Student: The target is a DUF1801 domain-containing protein from a Flavobacteriales bacterium, possibly just one domain: MSFTAQLNQLQTALRHTRARMLAPLDQRQLQLPTDPEVYVEDVLHYVMDEVGRDLRTMGHVLAEDMSFKDEVNHYPLYHLHLAGGDVLNLHFTGQYPETLFLTISKGFRRPEQFSDARMAHVTLGVNMDPNRLLLAILDGLNRFGH

The starting design is a 65-residue minibinder: MPLSPERRERRRKRGEREIEKQLYVLKIKLNKSGLSEEEKRRIKEAYLPELIARVRRYLAEGDRR

Predicted structure:
Amino acid sequence: MSFTAQLNQLQTALRHTRARMLAPLDQRQLQLPTDPEVYVEDVLHYVMDEVGRDLRTMGHVLAEDMSFKDEVNHYPLYHLHLAGGDVLNLHFTGQYPETLFLTISKGFRRPEQFSDARMAHVTLGVNMDPNRLLLAILDGLNRFGH
Amino acid sequence: MPLSPERRERRRKRGEREIEKQLYVLKIKLNKSGLSEEEKRRIKEAYLPELIARVRRYLAEGDRR
């Protein structure tokens, strides 16, 4: 299966994840945490765990880099191992709650090794609830495949 | 801030899933390596304790806050 076809699978899976996750949440307004570590745990990791569950059924593995540490904001680095063998890096940066950024790059790399030639950079902004986060990841994947 | 019982359980389950995911990724890499099944088994067995230690450290850092 081609890299482009796998990108299309990722987008389809994320749309399914979004639909699945938002149905039980439509009944109430979400309030985002004020603590950056709580945001990472309850929102970011939660969303990425749900995405990873759906991606796994297609043979893609979304794994956290357990040796990477963001000493300032505790944002994770994820490596998405595609079934075809390629790896996408999903790197979250920024200063909660004012900013959150997502950089998507190809190749198993650390942030200091990222190349502009194969990167998508998405400004996520404030008030990044699970719905907005999933839409922003979808936007980043679409820009990356461009 | 003290962790709620629900948040602590979610972290524990995520740690278990991360162990499984990292071992699966290692398995895929070893299958492409050309190594014998015995060599693959030895590498997986050597890696597991280190992976568990990394996940335990990760969980302990979360409990600190």

How do they meet?

Tutor: Every structure and binding effect here is computed, not measured. The binder's first helix pairs arginines with the target's acidic Glu41, Asp42 and Asp49, then runs along the target strand from Val61 to Glu64. Its second helix covers target Met66. Substitutions are always in the binder, and each trial starts from, and is compared with, the best design so far.

Student: Does the binder lose or gain affinity with tryptophan in place of Met1 and histidine in place of Arg17?

Tutor: Neither, by prediction, so the starting design stays. Trp1 only grazes target Glu37, and the shorter, mostly neutral His17 gives up a salt bridge to target Asp49. That bridge may be dispensable, or its loss offset.

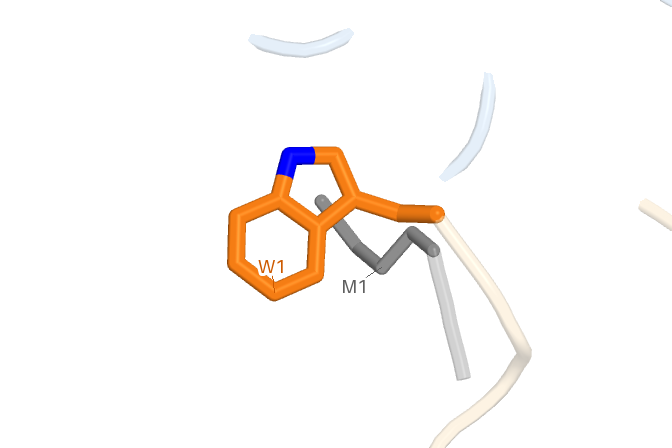
Tryptophan (orange) in place of Met1 (gray), with the old binder laid onto the new pose and no target residue (otherwise blue) near enough to draw. Throughout, dashed lines are the polar contacts of just the one model drawn; the text counts only contacts that most of the models share.

Student: Do asparagine in place of Gln22 and arginine in place of Glu39 raise, lower or preserve binding?

Tutor: They raise predicted binding, and both are kept. Asn22 loses glutamine's hydrogen bond to the backbone of target Glu64, and position 39 has no lasting contact either way. The gain may be indirect: binder Arg14 leaves target Glu41 to bond with target His45 and Glu64.

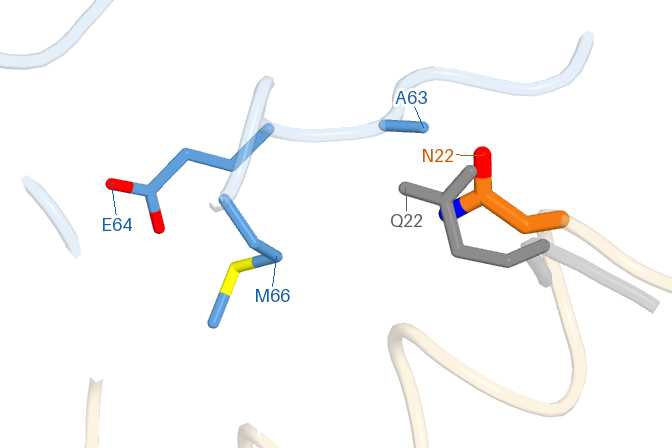
Asparagine in place of Gln22, with target Ala63, Glu64 and Met66.

Student: How do alanine in place of Val25 and isoleucine in place of Glu50 change binding?

Tutor: They boost modelled binding, and both carry forward. Ala25 keeps valine's contact with target His81 but not Val61, while position 50 stays off the interface. Binder Ile28 and Lys32 now reach target Ala83 and Gly84. Perhaps the smaller side chain lets the helix settle, though neither substitution is tested alone.

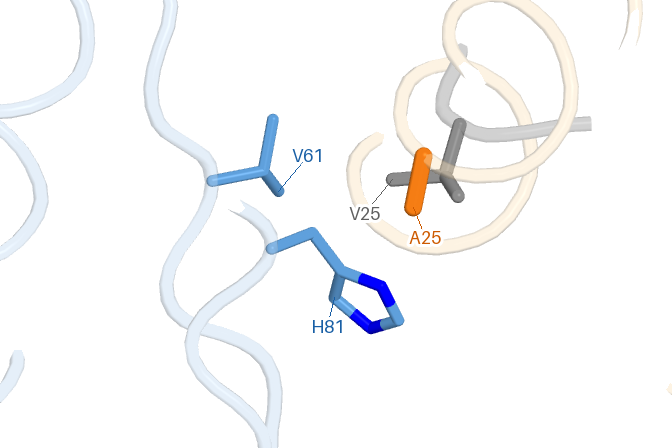
Alanine in place of Val25, with target Val61 and His81.

Student: Is the variant with arginine in place of Lys32 going to bind worse?

Tutor: No, about equally in the prediction, and lysine stays. Both long, positive side chains rest against target Gly84. Arginine adds a hydrogen bond to its backbone without evident benefit.

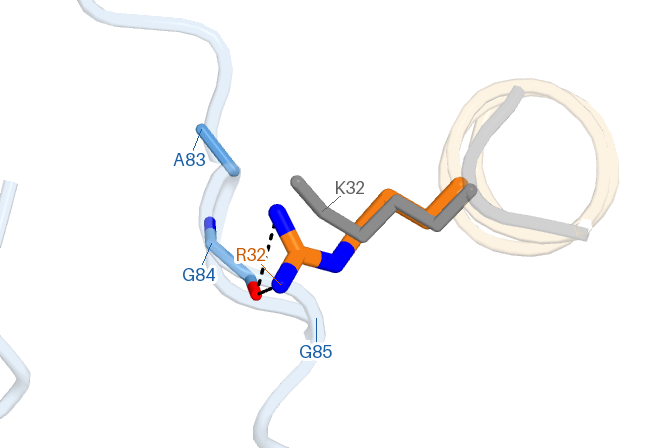
Arginine in place of Lys32, with target Ala83, Gly84 and Gly85.

Student: Do leucine in place of Ile28 and glutamine in place of Lys32 favour binding or disfavour it?

Tutor: They are predicted to disfavour it and are dropped. The contacts with target Ala83 and Gly84 both vanish, and binder Arg65 lets go of target Glu37. This suggests that holding the target's Ala83 loop matters.

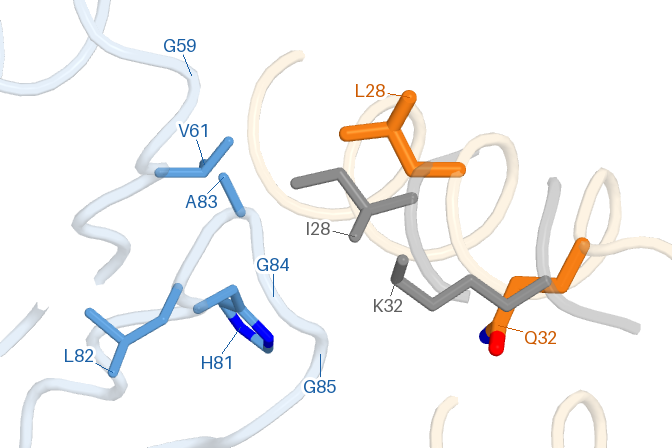
Leucine in place of Ile28 and glutamine in place of Lys32, with target Val61 and His81 through Gly85.

Student: With phenylalanine in place of Lys21 and aspartate in place of Glu61, would the binder hold on more firmly?

Tutor: No, far less firmly by prediction, so neither stays. Lys21 lies across target Val61 and Ala63 and hydrogen-bonds to the backbone of target Leu62, while binder Glu61 touches target Lys69. The variant cannot be placed reliably, so its contacts are unknown.

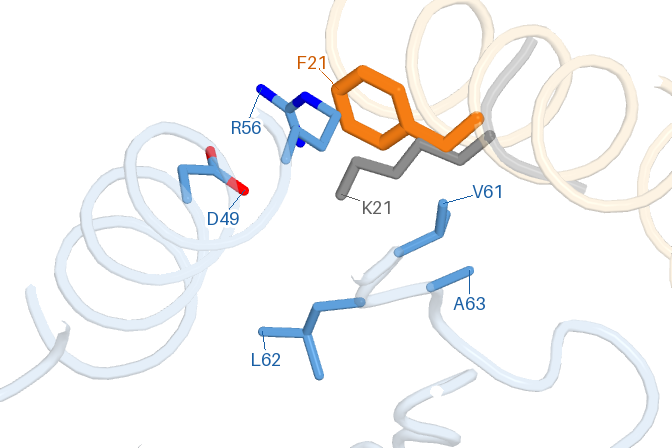
Phenylalanine in place of Lys21, with target Asp49, Arg56 and Val61 through Ala63.

Student: Does tyrosine in place of Glu61 lose or gain affinity?

Tutor: It loses predicted affinity, so glutamate stays. The contact with target Lys69 goes, the binder shifts, and its Ile28 and Lys32 leave the Ala83 loop. New contacts with target His81 and Phe108 apparently fail to compensate. An acid beside that lysine may help position the binder.

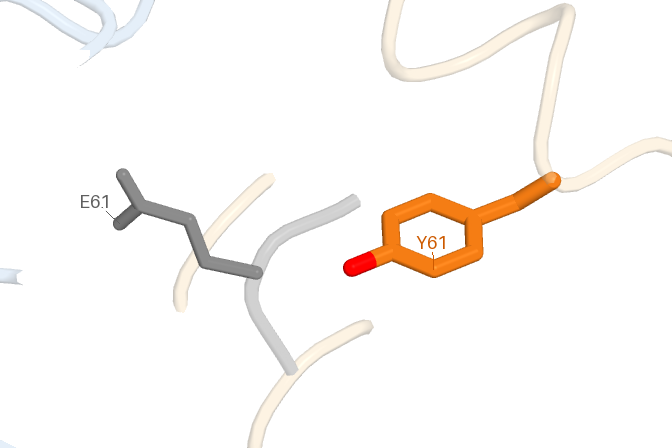
Tyrosine in place of Glu61, with the old binder laid onto the new pose and no target residue near enough to draw.

Student: Is binding raised, lowered or preserved by glutamate in place of Lys21 and tyrosine in place of Asn22?

Tutor: Computed binding is lowered sharply, and both are discarded. No trustworthy arrangement emerges. Glutamate reverses a charge near target Asp49, and tyrosine adds bulk where asparagine just brushes target Ala63 and Glu64. Either could be responsible.

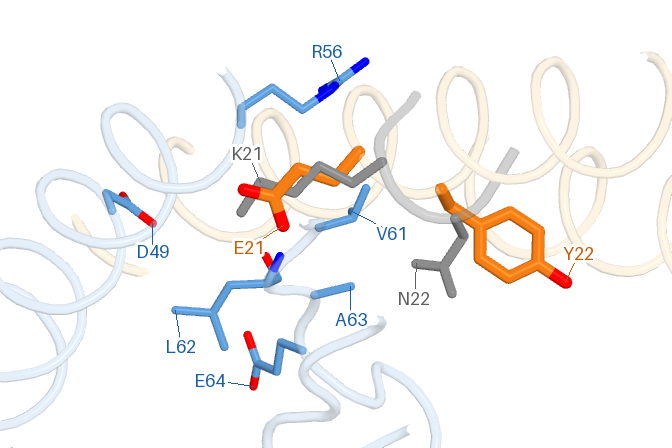
Glutamate in place of Lys21 and tyrosine in place of Asn22, laid onto the earlier pose, with target Asp49 and Val61 through Glu64.

Student: What do asparagine in place of Lys21 and histidine in place of Lys32 do to binding?

Tutor: They erode predicted binding and are not kept. Asn21 retains lysine's strand contacts and bonds to target Arg56, which loses its salt bridge with binder Glu20. His32 adds hydrogen bonds to the backbone of target Gly84 and Gly85, but extra bonds need not improve a design.

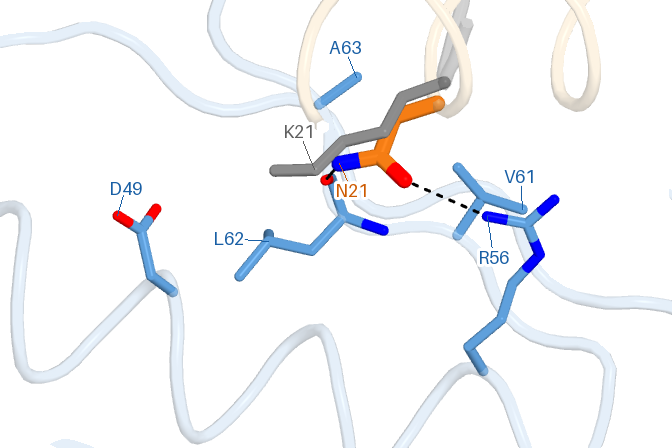
Asparagine in place of Lys21, with target Arg56 and Val61 through Ala63.

Student: Will glutamate in place of Lys21 with arginine in place of Lys32 bind worse?

Tutor: Yes, far worse in the model, so both lysines stay. There is no dependable pose to inspect. Since Arg32 alone makes little difference, Glu21 is the likely cause, perhaps through repulsion from target Asp49.

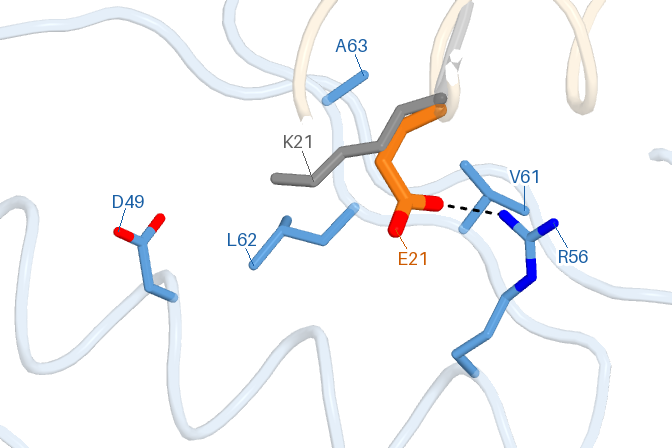
Glutamate in place of Lys21, with target Asp49, Arg56 and Val61.

Student: Does tyrosine in place of Lys21, alone, favour or disfavour binding?

Tutor: It strongly disfavours predicted binding and is dropped. Again the binder finds no convincing placement. A rigid, neutral ring may be a poor match for a spot that takes a flexible, positive chain.

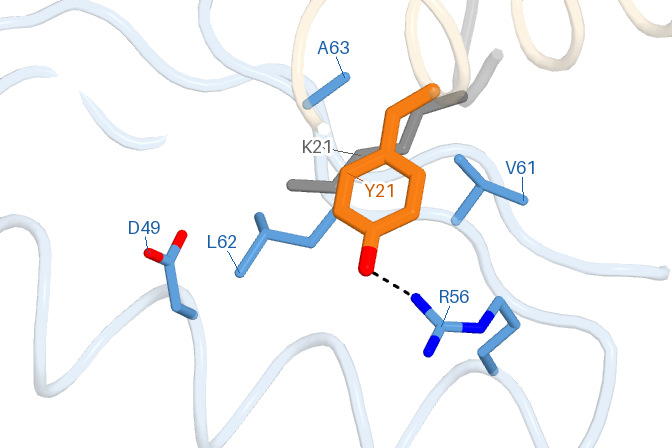
Tyrosine in place of Lys21, with target Asp49 and Val61 through Ala63.

Student: Would asparagine in place of Lys21, by itself, give a firmer hold?

Tutor: No, a much weaker one is expected, and lysine stays. Asn21 again keeps the strand contacts and bonds to target Arg56, while binder Glu20 loses its bridge. Binder Lys32 also leaves target Gly84. The milder loss alongside His32 suggests that histidine partly cushions this substitution.

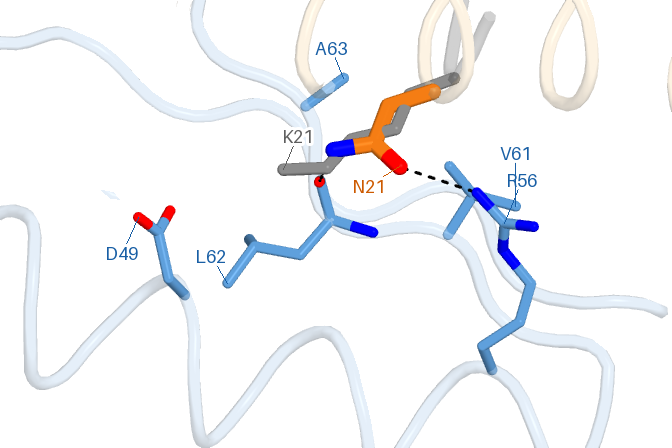
Asparagine in place of Lys21, with target Asp49, Arg56 and Leu62.

Student: Is affinity lost or gained with histidine in place of Lys29 and tryptophan in place of Tyr58?

Tutor: Predicted affinity is gained, and both join the best design so far. Where Lys29 has no stable partner, His29 hydrogen-bonds to target His81 and sits against target Gly85. Trp58 covers target Met66 as tyrosine does, with a broader ring. Either or both may help.

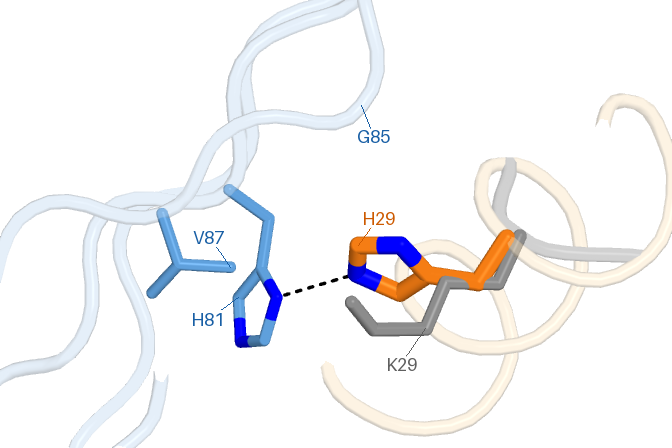
Histidine in place of Lys29, with target His81, Gly85 and Val87.

Student: Do valine in place of Arg10 and aspartate in place of Glu18 raise, lower or preserve binding?

Tutor: They preserve computed binding and are not adopted. Val10 gives up a salt bridge to target Asp42. Asp18 still touches target Met66 but withdraws from target Glu64, losing both a backbone hydrogen bond and a close like charge. These effects may cancel.

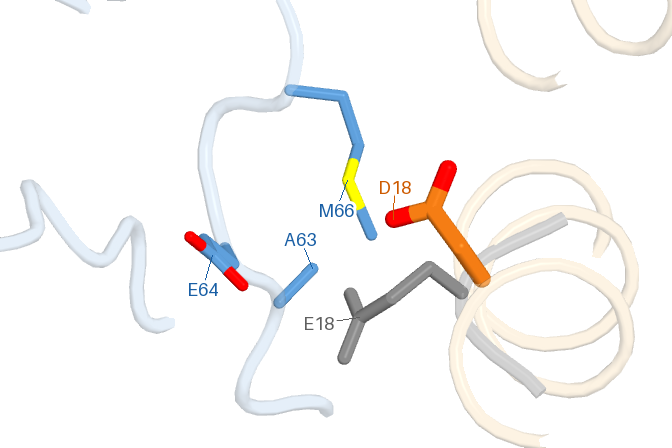
Aspartate in place of Glu18, with target Ala63, Glu64 and Met66.

Student: How does binding change with asparagine in place of Arg14 and glutamine in place of Lys32?

Tutor: It erodes severely in the prediction, so neither is kept. Short, neutral Asn14 loses arginine's packing against target His45 and its salt bridge to target Asp49. Gln32 trades contact with target Gly84 and Gly85 for a bond to the backbone of target Ala83. Their effects cannot be separated.

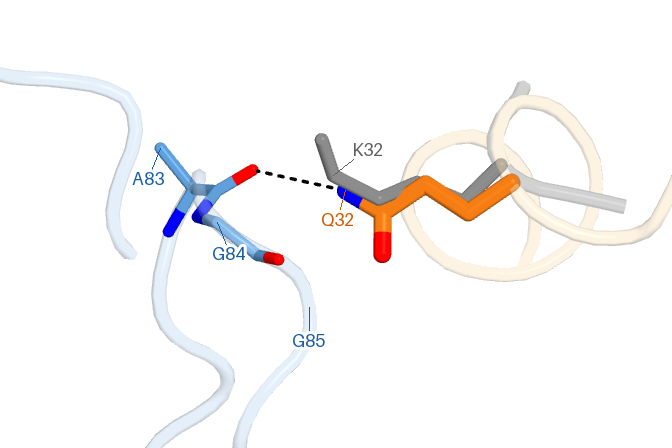
Glutamine in place of Lys32, with target Ala83, Gly84 and Gly85.

Student: Is binding going to be worse with phenylalanine in place of Ile28 and tryptophan in place of His29?

Tutor: Yes, predicted binding is far worse, and both are dropped. Phe28 loses the contact with target Ala83. Trp29 leans on target His81 and Val87 without histidine's hydrogen bond. The binder shifts, and its Glu20 parts from target Arg56, suggesting that two larger rings crowd this end.

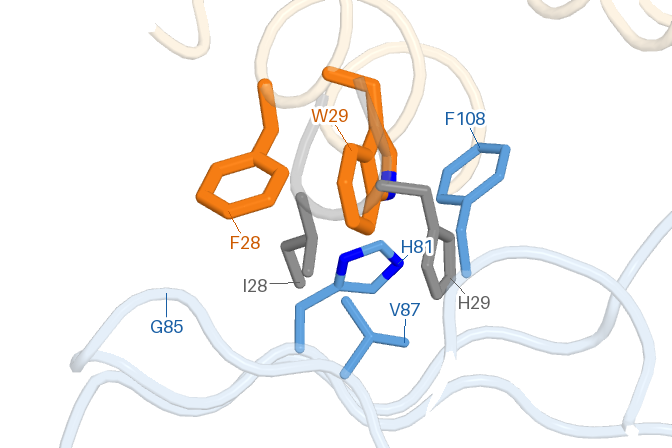
Phenylalanine in place of Ile28 and tryptophan in place of His29, with the old binder laid onto the new pose, beside target His81, Gly85 and Val87.

Student: Do histidine in place of Lys21 and threonine in place of Ile28 favour binding?

Tutor: They heavily disfavour modelled binding and are discarded. His21 keeps the strand contacts but is mostly uncharged, while the smaller, polar Thr28 only skims target Leu82 and Ala83. Lost charge and lost hydrophobic packing are both plausible causes.

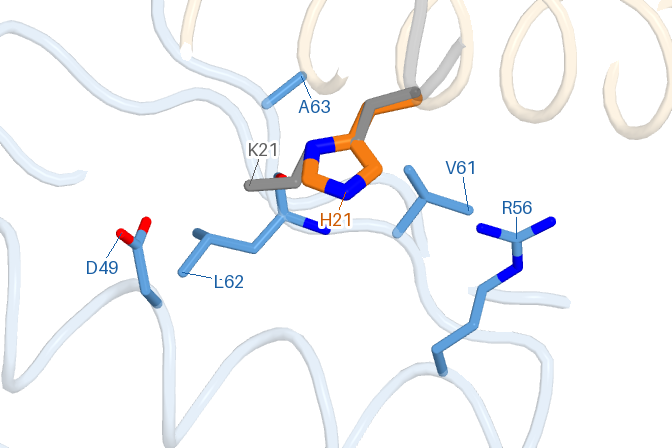
Histidine in place of Lys21, with target Asp49 and Val61 through Ala63.

Student: Would arginine in place of Glu18 make the binder hold more firmly?

Tutor: No, far less firmly by prediction, so glutamate stays. Arg18 turns the like-charge pairing with target Glu64 into a salt bridge, but loses the hydrogen bond to that residue's backbone. Binder Lys21 also switches from target Leu62 to Asp49. Asp18 lacks that Glu64 bond too and seems tolerated, so the contacts don't fully explain this.

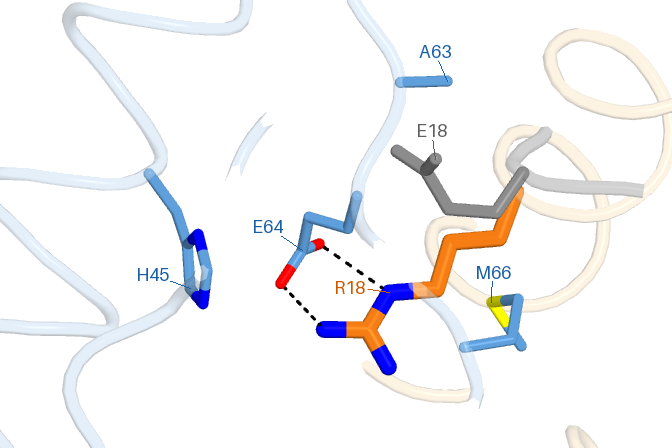
Arginine in place of Glu18, with target His45, Glu64 and Met66.

Student: Does alanine in place of Tyr24 lose or gain affinity?

Tutor: It gains predicted affinity and is kept. Tyrosine lies against target Arg56 and Val61, which alanine scarcely reaches. However, binder Ala25 now meets target Val61, and binder Arg14 regains a salt bridge with target Glu64. Removing the ring may let the helix sit closer.

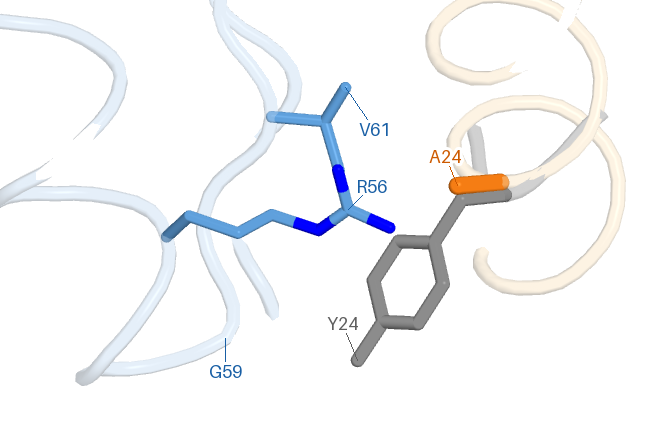
Alanine in place of Tyr24, with target Arg56, Gly59 and Val61.

Student: Which design is best overall?

Tutor: That last one, predicted to bind far better than the start. It carries Asn22, Ala24, Ala25, His29, Arg39, Ile50 and Trp58: MPLSPERRERRRKRGEREIEKNLAALKIHLNKSGLSEERKRRIKEAYLPILIARVRRWLAEGDRR

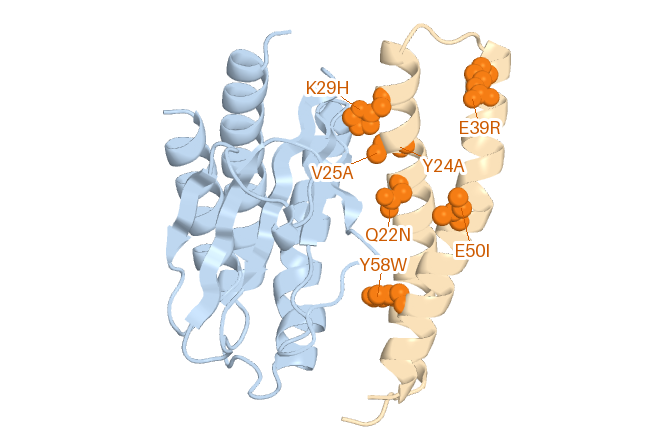
The final complex, with the target pale blue, the binder pale orange and side chains that differ from the start as orange spheres.

Student: What does this target want from a binder?

Tutor: The predictions favour a helix with arginines at 7, 10, 11, 14 and 17 facing the target's acidic helix, though those at 10 and 17 appear replaceable. They strongly favour Lys21, which in the final design lies across target Val61 and Ala63 and pairs with target Asp49. Every variant replacing it fares worse. Beside it, binder Glu20 pairs with target Arg56.

Further along, they favour small side chains at 24 and probably 25, then Ile28, His29 and a long, positive residue at 32 against target His81 through Gly85. On the second helix, the favoured design sets Val55 and an aromatic ring at 58 against target Met66, with glutamate at 61 for target Lys69.

They argue against rings, acids or asparagine at 21, arginine at 18, tyrosine at 61, and large rings at 28 and 29 together. An added contact is worth little if the rest of the interface slips.